The target was the phosphocarrier protein HPr, a small protein that relays phosphoryl groups in bacteria.

Target sequence: MSEANGQPLVRELPILNKKGLHARASAKFVQTVENFPDAEVKVTRNGETVHGSSIMGLMMLSAGIGSSITVETSGAQAAEAMAAIEALLADRFHEEE

Starting antibody Fv: VH: QVKLVQSGAEVKKPGASVKVSCKASGYNFDIYEIAWVRQAPGQGLEWIGEILPFFELTNYAQKFQGRATMTADTSTSTVYMELSSLRSEDTAVYYCARIKVPYPRLNVWGQGTTVTVSS VL: DIQMTQSPSSLSASVGDRVTITCQASQDIYNYLNWYQQKPGKAPKLLIYYANKLQSGVPSRFSGSGSGTDYTFTISSLQPEDIATYYCQQSKKSLWTFGGGTKVEIK

Predicted structure:
Amino acid sequence: MSEANGQPLVRELPILNKKGLHARASAKFVQTVENFPDAEVKVTRNGETVHGSSIMGLMMLSAGIGSSITVETSGAQAAEAMAAIEALLADRFHEEE
Amino acid sequence: QVKLVQSGAEVKKPGASVKVSCKASGYNFDIYEIAWVRQAPGQGLEWIGEILPFFELTNYAQKFQGRATMTADTSTSTVYMELSSLRSEDTAVYYCARIKVPYPRLNVWGQGTTVTVSS
Amino acid sequence: DIQMTQSPSSLSASVGDRVTITCQASQDIYNYLNWYQQKPGKAPKLLIYYANKLQSGVPSRFSGSGSGTDYTFTISSLQPEDIATYYCQQSKKSLWTFGGGTKVEIK
């Protein structure tokens, strides 16, 4: 048995969509994370850390437009996961606003 | 294997309602939005709306607001679309399809359900 | 709503021909443009997404290009099994909209 042993990537990413990390945005975040089964994703805001695979956890961070979240990815797919998450947030979770 | 299986054909009279089901398998049903799209005979594709099953959050095209109702049953991994006050122009094949992100797209479609509204 | 104008509405071509279909959006859609194939009596099938990304399992003779409001779908060498109607669809703005479709036939 072996585990991926890579350095985690950490990025502070702004929330750019009007509704922030609400129900639909959180579901899209989790779906994006699930594309990378060999990556672990953690999200931190205001000292609270949640798993990137938890819709309820992400919503409880209460990250609105103009705030930011700190995303940490680790494991064999850490770089791919981070790139996908950055793209999702930069495009406002595919929301009009 | 991701799969969407829809209920069978329906024949209805004007003024009635129809409820089409879409049973999902092979993926995390709760977090993927399901879209509903219809196609009248000889016509193109027309968007009806979408639903996020985890919270039953819906969005309907204006044309269908007030007539279409989408629901989800997470225990059976099934979404439903009910269309009321049927008219002959509602005759169409109704499709469910899964929305995939990033790069939003309809990557898996149900087989379609033919609804015929005849007087 | 973003209107999608697709042309031509139909075409006939020979096996081996290059086929080109265009799609114009009423506003910039930032490459959020998908292409679907639909054979008679069947559900649509995703071929191309995000303007130029090939869906898994789709033959490489299918491609997409474009940006802004103008997008193009190409079949590099038409095959008999490519007889179908092709639809573009924008996924940038809520209430996704489809082009009117292009029916492709073999001469």

The site was largely helical, taking in A23 to N35, I55 and A84 to D91, along with the loop residues H94 and E96. At the start, heavy CDR-H1 and CDR-H2 covered the region around R24, Q31 and I55, CDR-H3 reached from K28 across to H94, and the light chain met D91, H94 and E96. Antibody residues are marked heavy or light and numbered sequentially along each chain, rather than by an antibody scheme; unmarked residues are the target's. All structures and effects here came from prediction, not measurement, and may not reflect real binding.

The first mutant carried light K93S, in CDR-L3, where the lysine had rested against E96. Its predicted affinity was similar to that of the starting design, which stayed in place. The serine only grazed E96, and the backbone of heavy Y103 gained a hydrogen bond to H94. The lysine had formed no salt bridge, so it probably had little to give up.

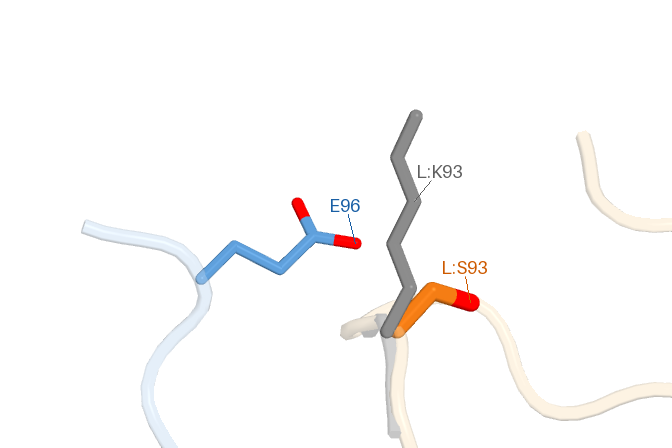
Light K93S beside target E96, with the old side chain gray, the new one orange and the target blue, as in all the close-ups. Only one of the repeated predictions is pictured each time, with dashes for its possible hydrogen bonds; the discussion ignores those that don't recur across predictions.

The next mutant combined light K93S with heavy I31V and light S94E. Heavy I31, in CDR-H1, had touched V30 and Q31, while light S94 had lain against E96 with a backbone hydrogen bond. Together these edits were predicted to improve binding, and all three were carried forward. The valine met A27 and I55 as well as V30 and Q31, and its backbone bonded to Q31; heavy P102 also reached A84. Light E94 kept the backbone bond, though it put like charges together. A snugger fit of the shorter valine was a plausible reason, but its contribution was not isolated.

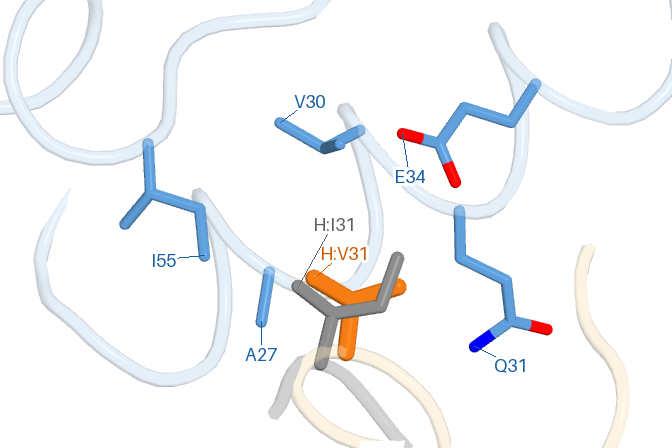
Heavy I31V with target A27, V30, Q31, E34 and I55.

Heavy V101T changed a CDR-H3 valine that sat against K28, Q31 and H94, with backbone bonds to Q31 and N35. What this did to modelled binding was weaken it. Threonine kept those bonds and added another to Q31, but lost K28 and H94, and neighboring heavy P102 came away from T32 and A84. Since the two side chains are nearly the same shape, the nonpolar methyl seemed to be worth more here than a hydroxyl.

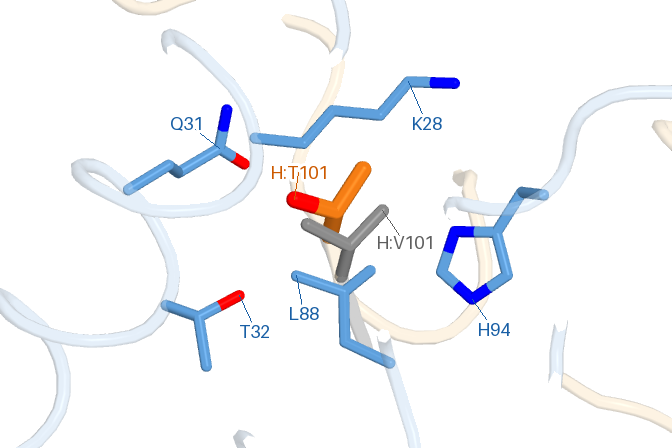
Heavy V101T with target K28, Q31, T32, L88 and H94.

Heavy V101S came at the same position, together with heavy F55Y and heavy I99V. Heavy F55, in CDR-H2, had covered A23, I55 and M59, while heavy I99 only brushed Q31. When these were introduced into the best design so far, predicted binding declined. The serine hardly reached its neighbors, the tyrosine found no lasting contact, and heavy V99 remained marginal. Adding hydroxyls at two nonpolar contact points probably cost packing, though the blame could not be divided.

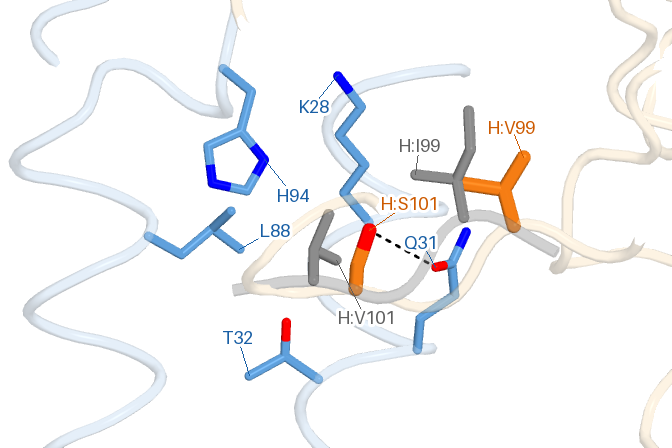
Heavy V101S and I99V with target K28, Q31, T32, L88 and H94.

Another mutant joined heavy L52R, heavy Y103M and light S93G. Heavy L52 had leaned on R24 and A27, heavy Y103 on A87, and light S93 had just skimmed E96. The computed outcome was a greatly destabilized complex. The antibody could not be placed reliably, so there were no new contacts to read. An arginine next to R24 could have been both crowded and repelled, but the other edits might have contributed.

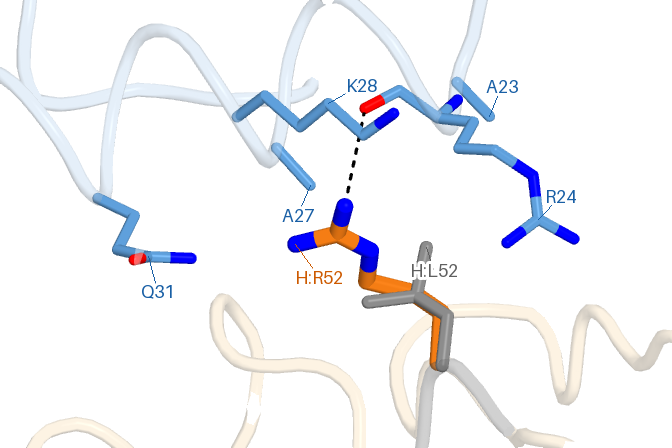
Heavy L52R with target A23, R24, A27, K28 and Q31.

Heavy F54L replaced a CDR-H2 phenylalanine that lay against I55. As a result, predicted affinity increased, and this became the best design so far. Leucine touched the same residue and nothing else changed appreciably, so the contacts did not explain the gain. A smaller, more flexible aliphatic group may simply have fitted I55 more comfortably.

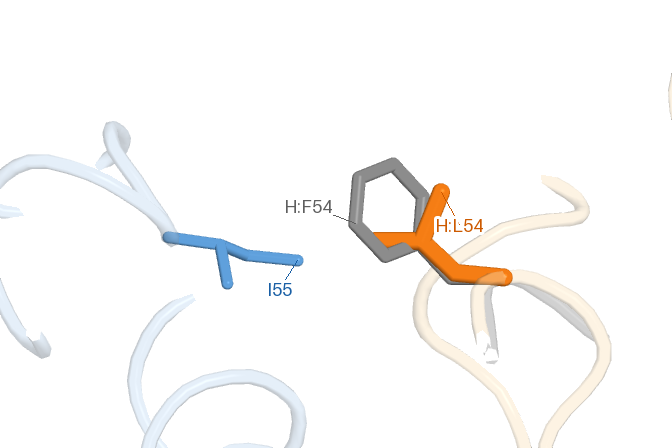
Heavy F54L beside target I55.

Heavy V31A shortened the side chain nestled among A27, V30, Q31 and I55. This mutant had lower predicted affinity than the best design so far. Alanine retained only the backbone bond to Q31. Heavy P102 lost A84 and L88, and heavy Y32 its bond to N35, which gains elsewhere, including heavy F55 reaching M56 and M59, did not offset. Alanine was probably too small to bridge this nonpolar patch.

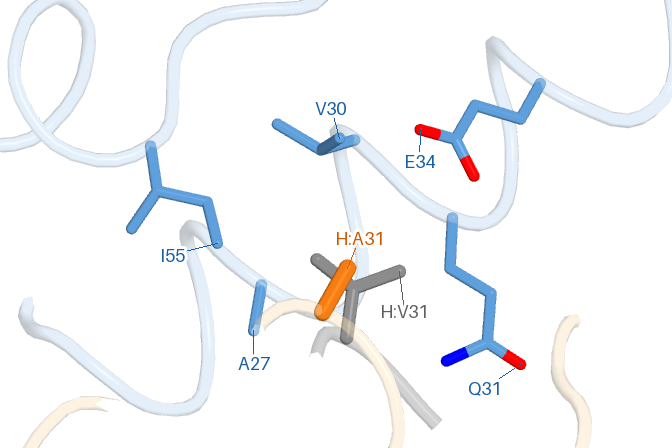
Heavy V31A with target A27, V30, Q31, E34 and I55.

Heavy F55R, heavy Y103W and light L95I were made together. The phenylalanine had been in contact with A23 and I55, whereas heavy Y103 had only skirted A87 and H94, and light L95 had skirted E96. This combination was predicted to impair binding severely, and it yielded no trustworthy binding arrangement. A positive charge on a nonpolar patch near R24 was one suspect, and the bulk of tryptophan another.

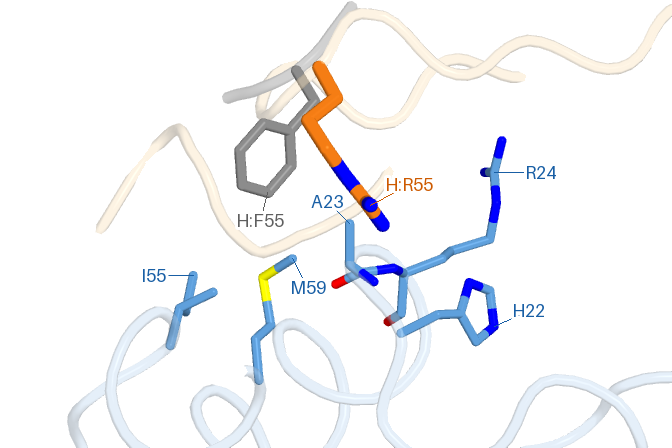
Heavy F55R, laid onto the earlier design's pose, with target H22, A23, R24, I55 and M59.

Heavy E33T altered the CDR-H1 glutamate that lay along R24 and formed a salt bridge with it. Its predicted effect was to weaken binding. Threonine made no stable contact, heavy V31 slipped from A27 and V30, and heavy Y32 lost its bond to N35. The salt bridge thus appeared to help seat the whole loop, something a short, neutral side chain could not do.

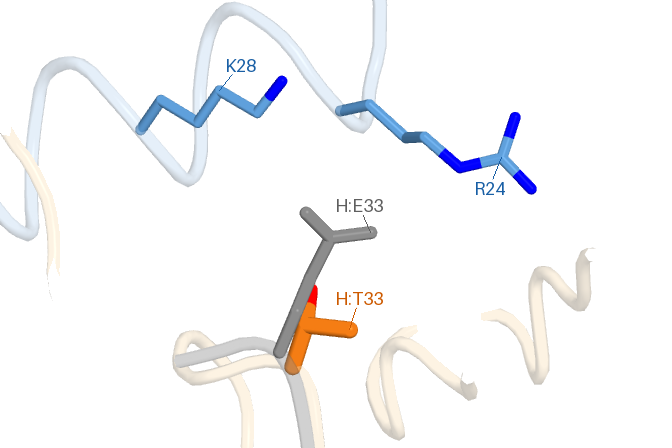
Heavy E33T with target R24 and K28.

Heavy V101E put an acid in place of the valine lying among K28, Q31 and H94. On its introduction, predicted binding declined sharply. The glutamate still touched Q31 and hydrogen-bonded to H94, with a backbone bond to N35, but it formed no salt bridge with K28. Heavy V31, Y32 and P102 each lost contact with part of the same helix. Taking a charge out of water without pairing it probably cost more than hydrogen bonds could repay.

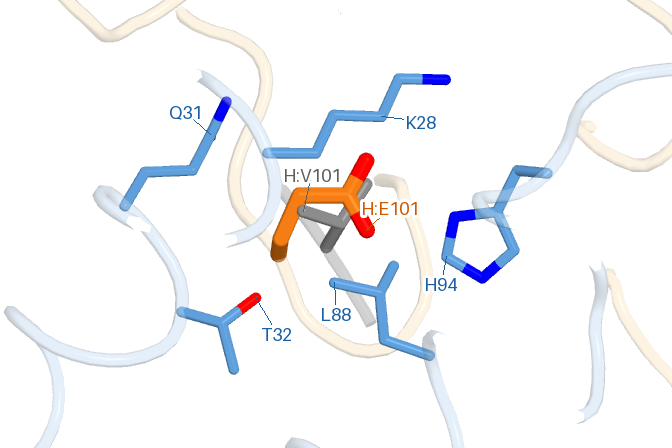
Heavy V101E with target K28, Q31, T32, L88 and H94.

The following mutant had heavy E33M, heavy V101L and light S93Q, changing the partner of R24, the valine against K28, Q31 and H94, and the serine at the fringe of E96. The modelled complex was strongly destabilized. Methionine lay along R24 and K28 without a salt bridge, leucine missed H94, and glutamine reached E96. Heavy V31 meanwhile lost A27 and Q31. The missing charge pair echoed heavy E33T, and the larger leucine may have added to the disturbance.

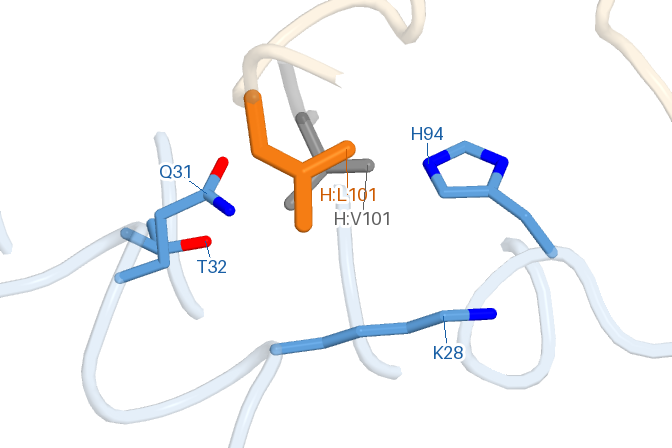
Heavy V101L with target K28, Q31, T32 and H94.

Heavy L52I and heavy L57Y changed the CDR-H2 leucines flanking R24, the former of which also touched A27. As a result, predicted affinity fell steeply, and no dependable complex emerged. Earlier branching at one position or a large ring at the other may have spoiled the fit around the arginine; the pair could not be separated.

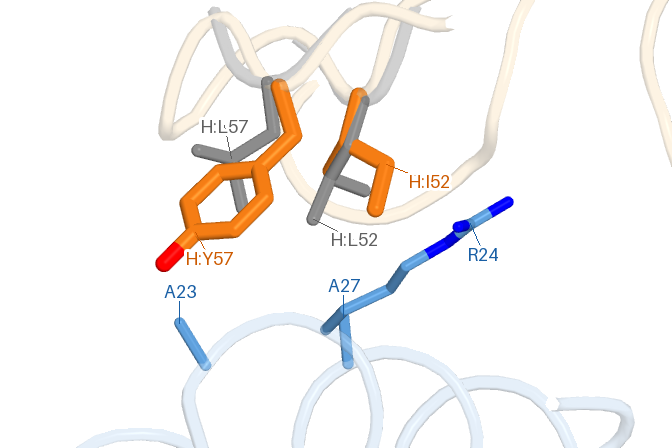
Heavy L52I and L57Y with target A23, R24 and A27.

Heavy V101H placed a ring where valine met K28, Q31 and H94. Predicted affinity was lower than for the best design so far. Histidine kept all these neighbors and the backbone bond to Q31, so its own contacts did not explain the loss. Farther off, light S91 gained a backbone bond to H94 and light K92 lost its salt bridge to D91. The larger, more polar side chain may have shifted the antibody, consistent with a preference for something compact and nonpolar here.

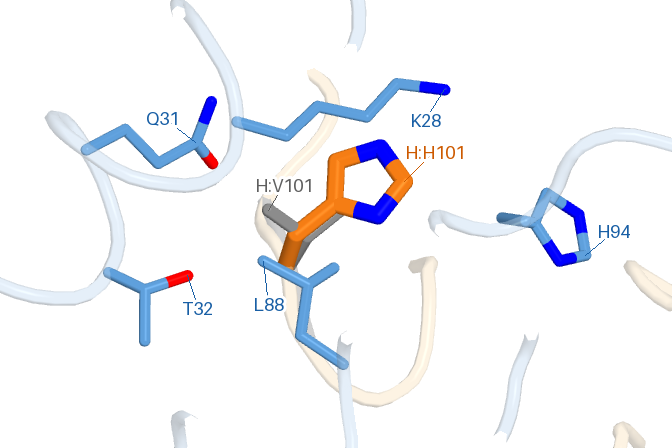
Heavy V101H with target K28, Q31, T32, L88 and H94.

Heavy D30L was paired with light Y32K. The aspartate had no persistent target contact, while the CDR-L1 tyrosine had rested on D91 and hydrogen-bonded to it. The pair was predicted to improve binding, and both edits were kept. Light K32 made a salt bridge with D91, taking over from light K92, which also ceased to sit near the like-charged R92. That tidier arrangement of charges was a likely reason. Heavy L30 made no steady contact, but an indirect benefit from removing the acid could not be excluded.

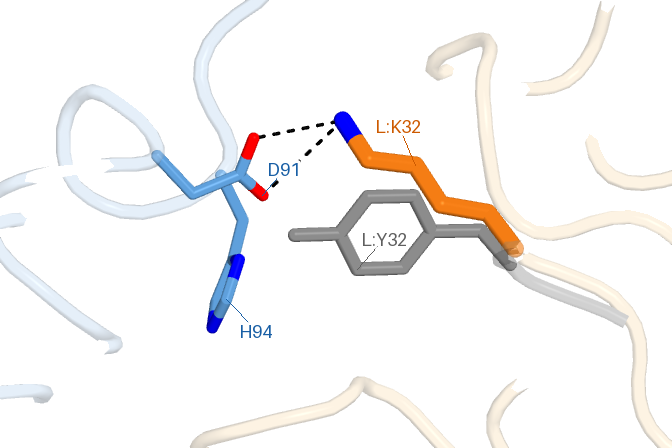
Light Y32K with target D91 and H94.

Heavy Y103A removed a CDR-H3 ring that only glanced off A87 and H94. The expected effect was weaker binding. Alanine retained a faint touch on H94, and heavy K100 gained a hydrogen bond to N35. The contacts explained little; the tyrosine may have supported the loop's shape.

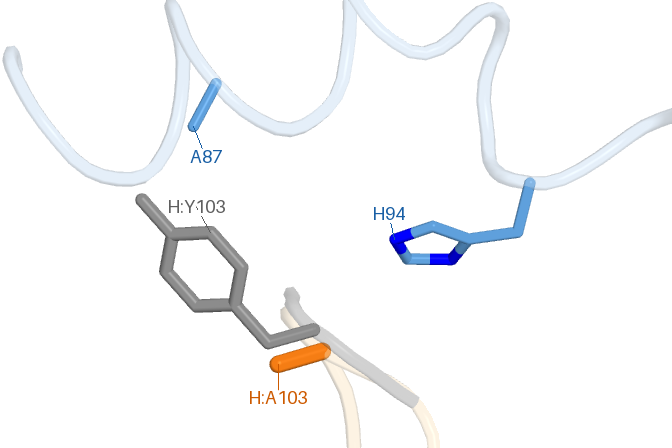
Heavy Y103A with target A87 and H94.

Heavy I99A and light S93I altered residues that scarcely reached Q31 and E96, respectively. When they were introduced, modelled binding declined. The alanine stayed peripheral, and the isoleucine settled against E96 while light E94 lost its packing there. This may have been a poor exchange beside a charged residue, or the alanine may have left the base of CDR-H3 underfilled.

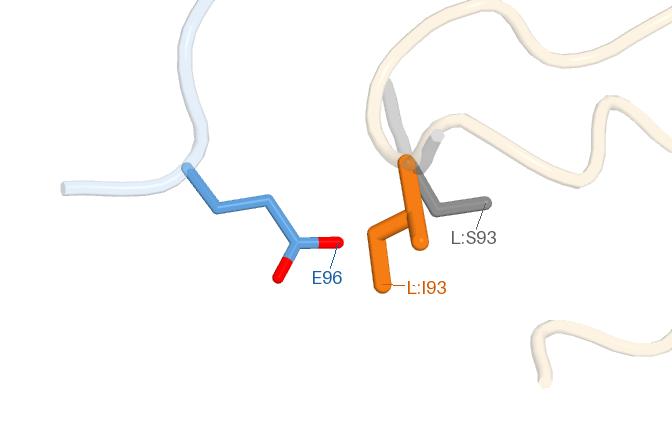
Light S93I beside target E96.

Heavy Y32H came with heavy K100R. The tyrosine had lain against Q31 and hydrogen-bonded to N35, and the lysine had lightly touched both. The predicted outcome was a much less stable complex. Histidine kept Q31 but bonded to E34 instead of N35, arginine only grazed N35, and heavy V31 lost A27. The shorter ring may have pulled CDR-H1 out of position, though these modest changes did not fully account for so large a drop.

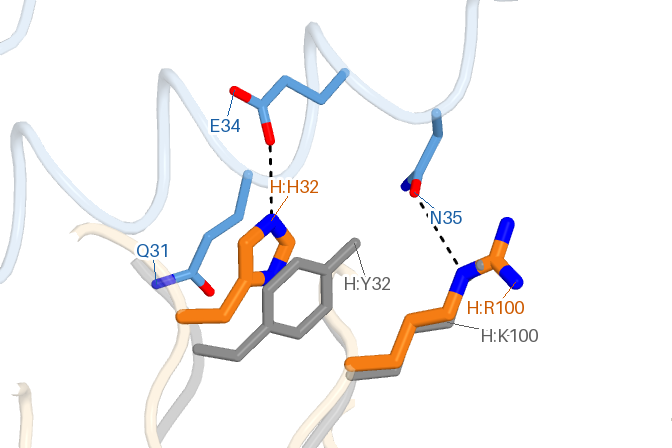
Heavy Y32H and K100R with target Q31, E34 and N35.

Heavy T58I changed a CDR-H2 residue at the very edge of R24. Predicted affinity held about level, and the edit was not adopted. Isoleucine made equally slight contact, so the added nonpolar surface probably had nothing to engage.

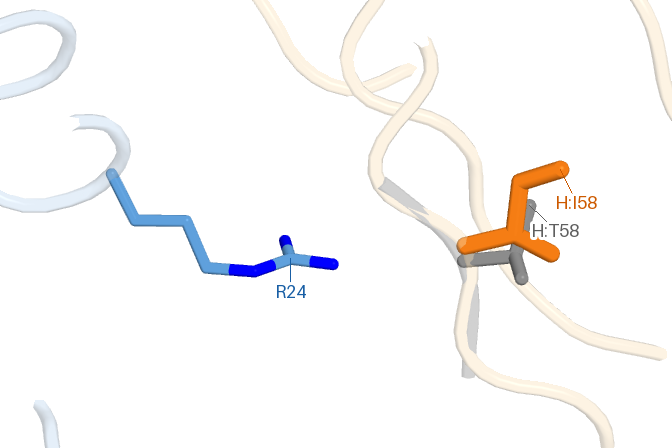
Heavy T58I beside target R24.

The best design overall carried heavy D30L, I31V and F54L with light Y32K, K93S and S94E. It was predicted to bind far better than the start, with a confidently modelled interface.

Final design: VH: QVKLVQSGAEVKKPGASVKVSCKASGYNFLVYEIAWVRQAPGQGLEWIGEILPLFELTNYAQKFQGRATMTADTSTSTVYMELSSLRSEDTAVYYCARIKVPYPRLNVWGQGTTVTVSS VL: DIQMTQSPSSLSASVGDRVTITCQASQDIYNKLNWYQQKPGKAPKLLIYYANKLQSGVPSRFSGSGSGTDYTFTISSLQPEDIATYYCQQSKSELWTFGGGTKVEIK

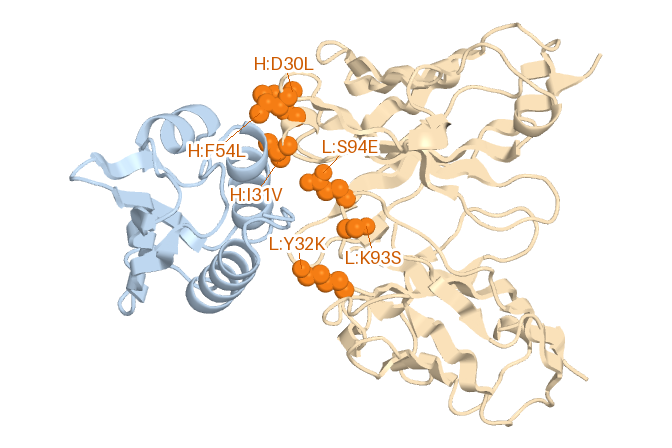
The whole final complex, with the target pale blue, the antibody pale orange and side chains that differ from the start as orange spheres.

Taken together, the predictions favored modest nonpolar side chains on the helical face, with complementary charges on either side. Valine suited heavy 31, among A27, V30, Q31 and I55, and heavy 101, against K28, Q31 and H94. Leucine suited heavy 54 beside I55. R24 was best served by an acid at heavy 33, joined in the final model by heavy E50 and flanked by heavy L52 and L57. The favored design also kept heavy F55 on A23, heavy Y32 bonded to N35, heavy P102 against T32, A84 and L88, and a tyrosine at heavy 103. Across the site it offered D91 a lysine from light 32, and held E96 through the backbone of light 94.

The predictions argued against removing the acid at heavy 33, trimming heavy 31 or 103 to alanine, or putting polar, charged or bulky groups at heavy 101. Less certainly, since the edits came in groups, they disfavored arginine or other changes in the nonpolar cluster of heavy 52, 55 and 57, and the pairing of histidine at heavy 32 with arginine at heavy 100. New hydrogen bonds did not make up for lost packing, and single edits at heavy 58 and light 93 made little predicted difference.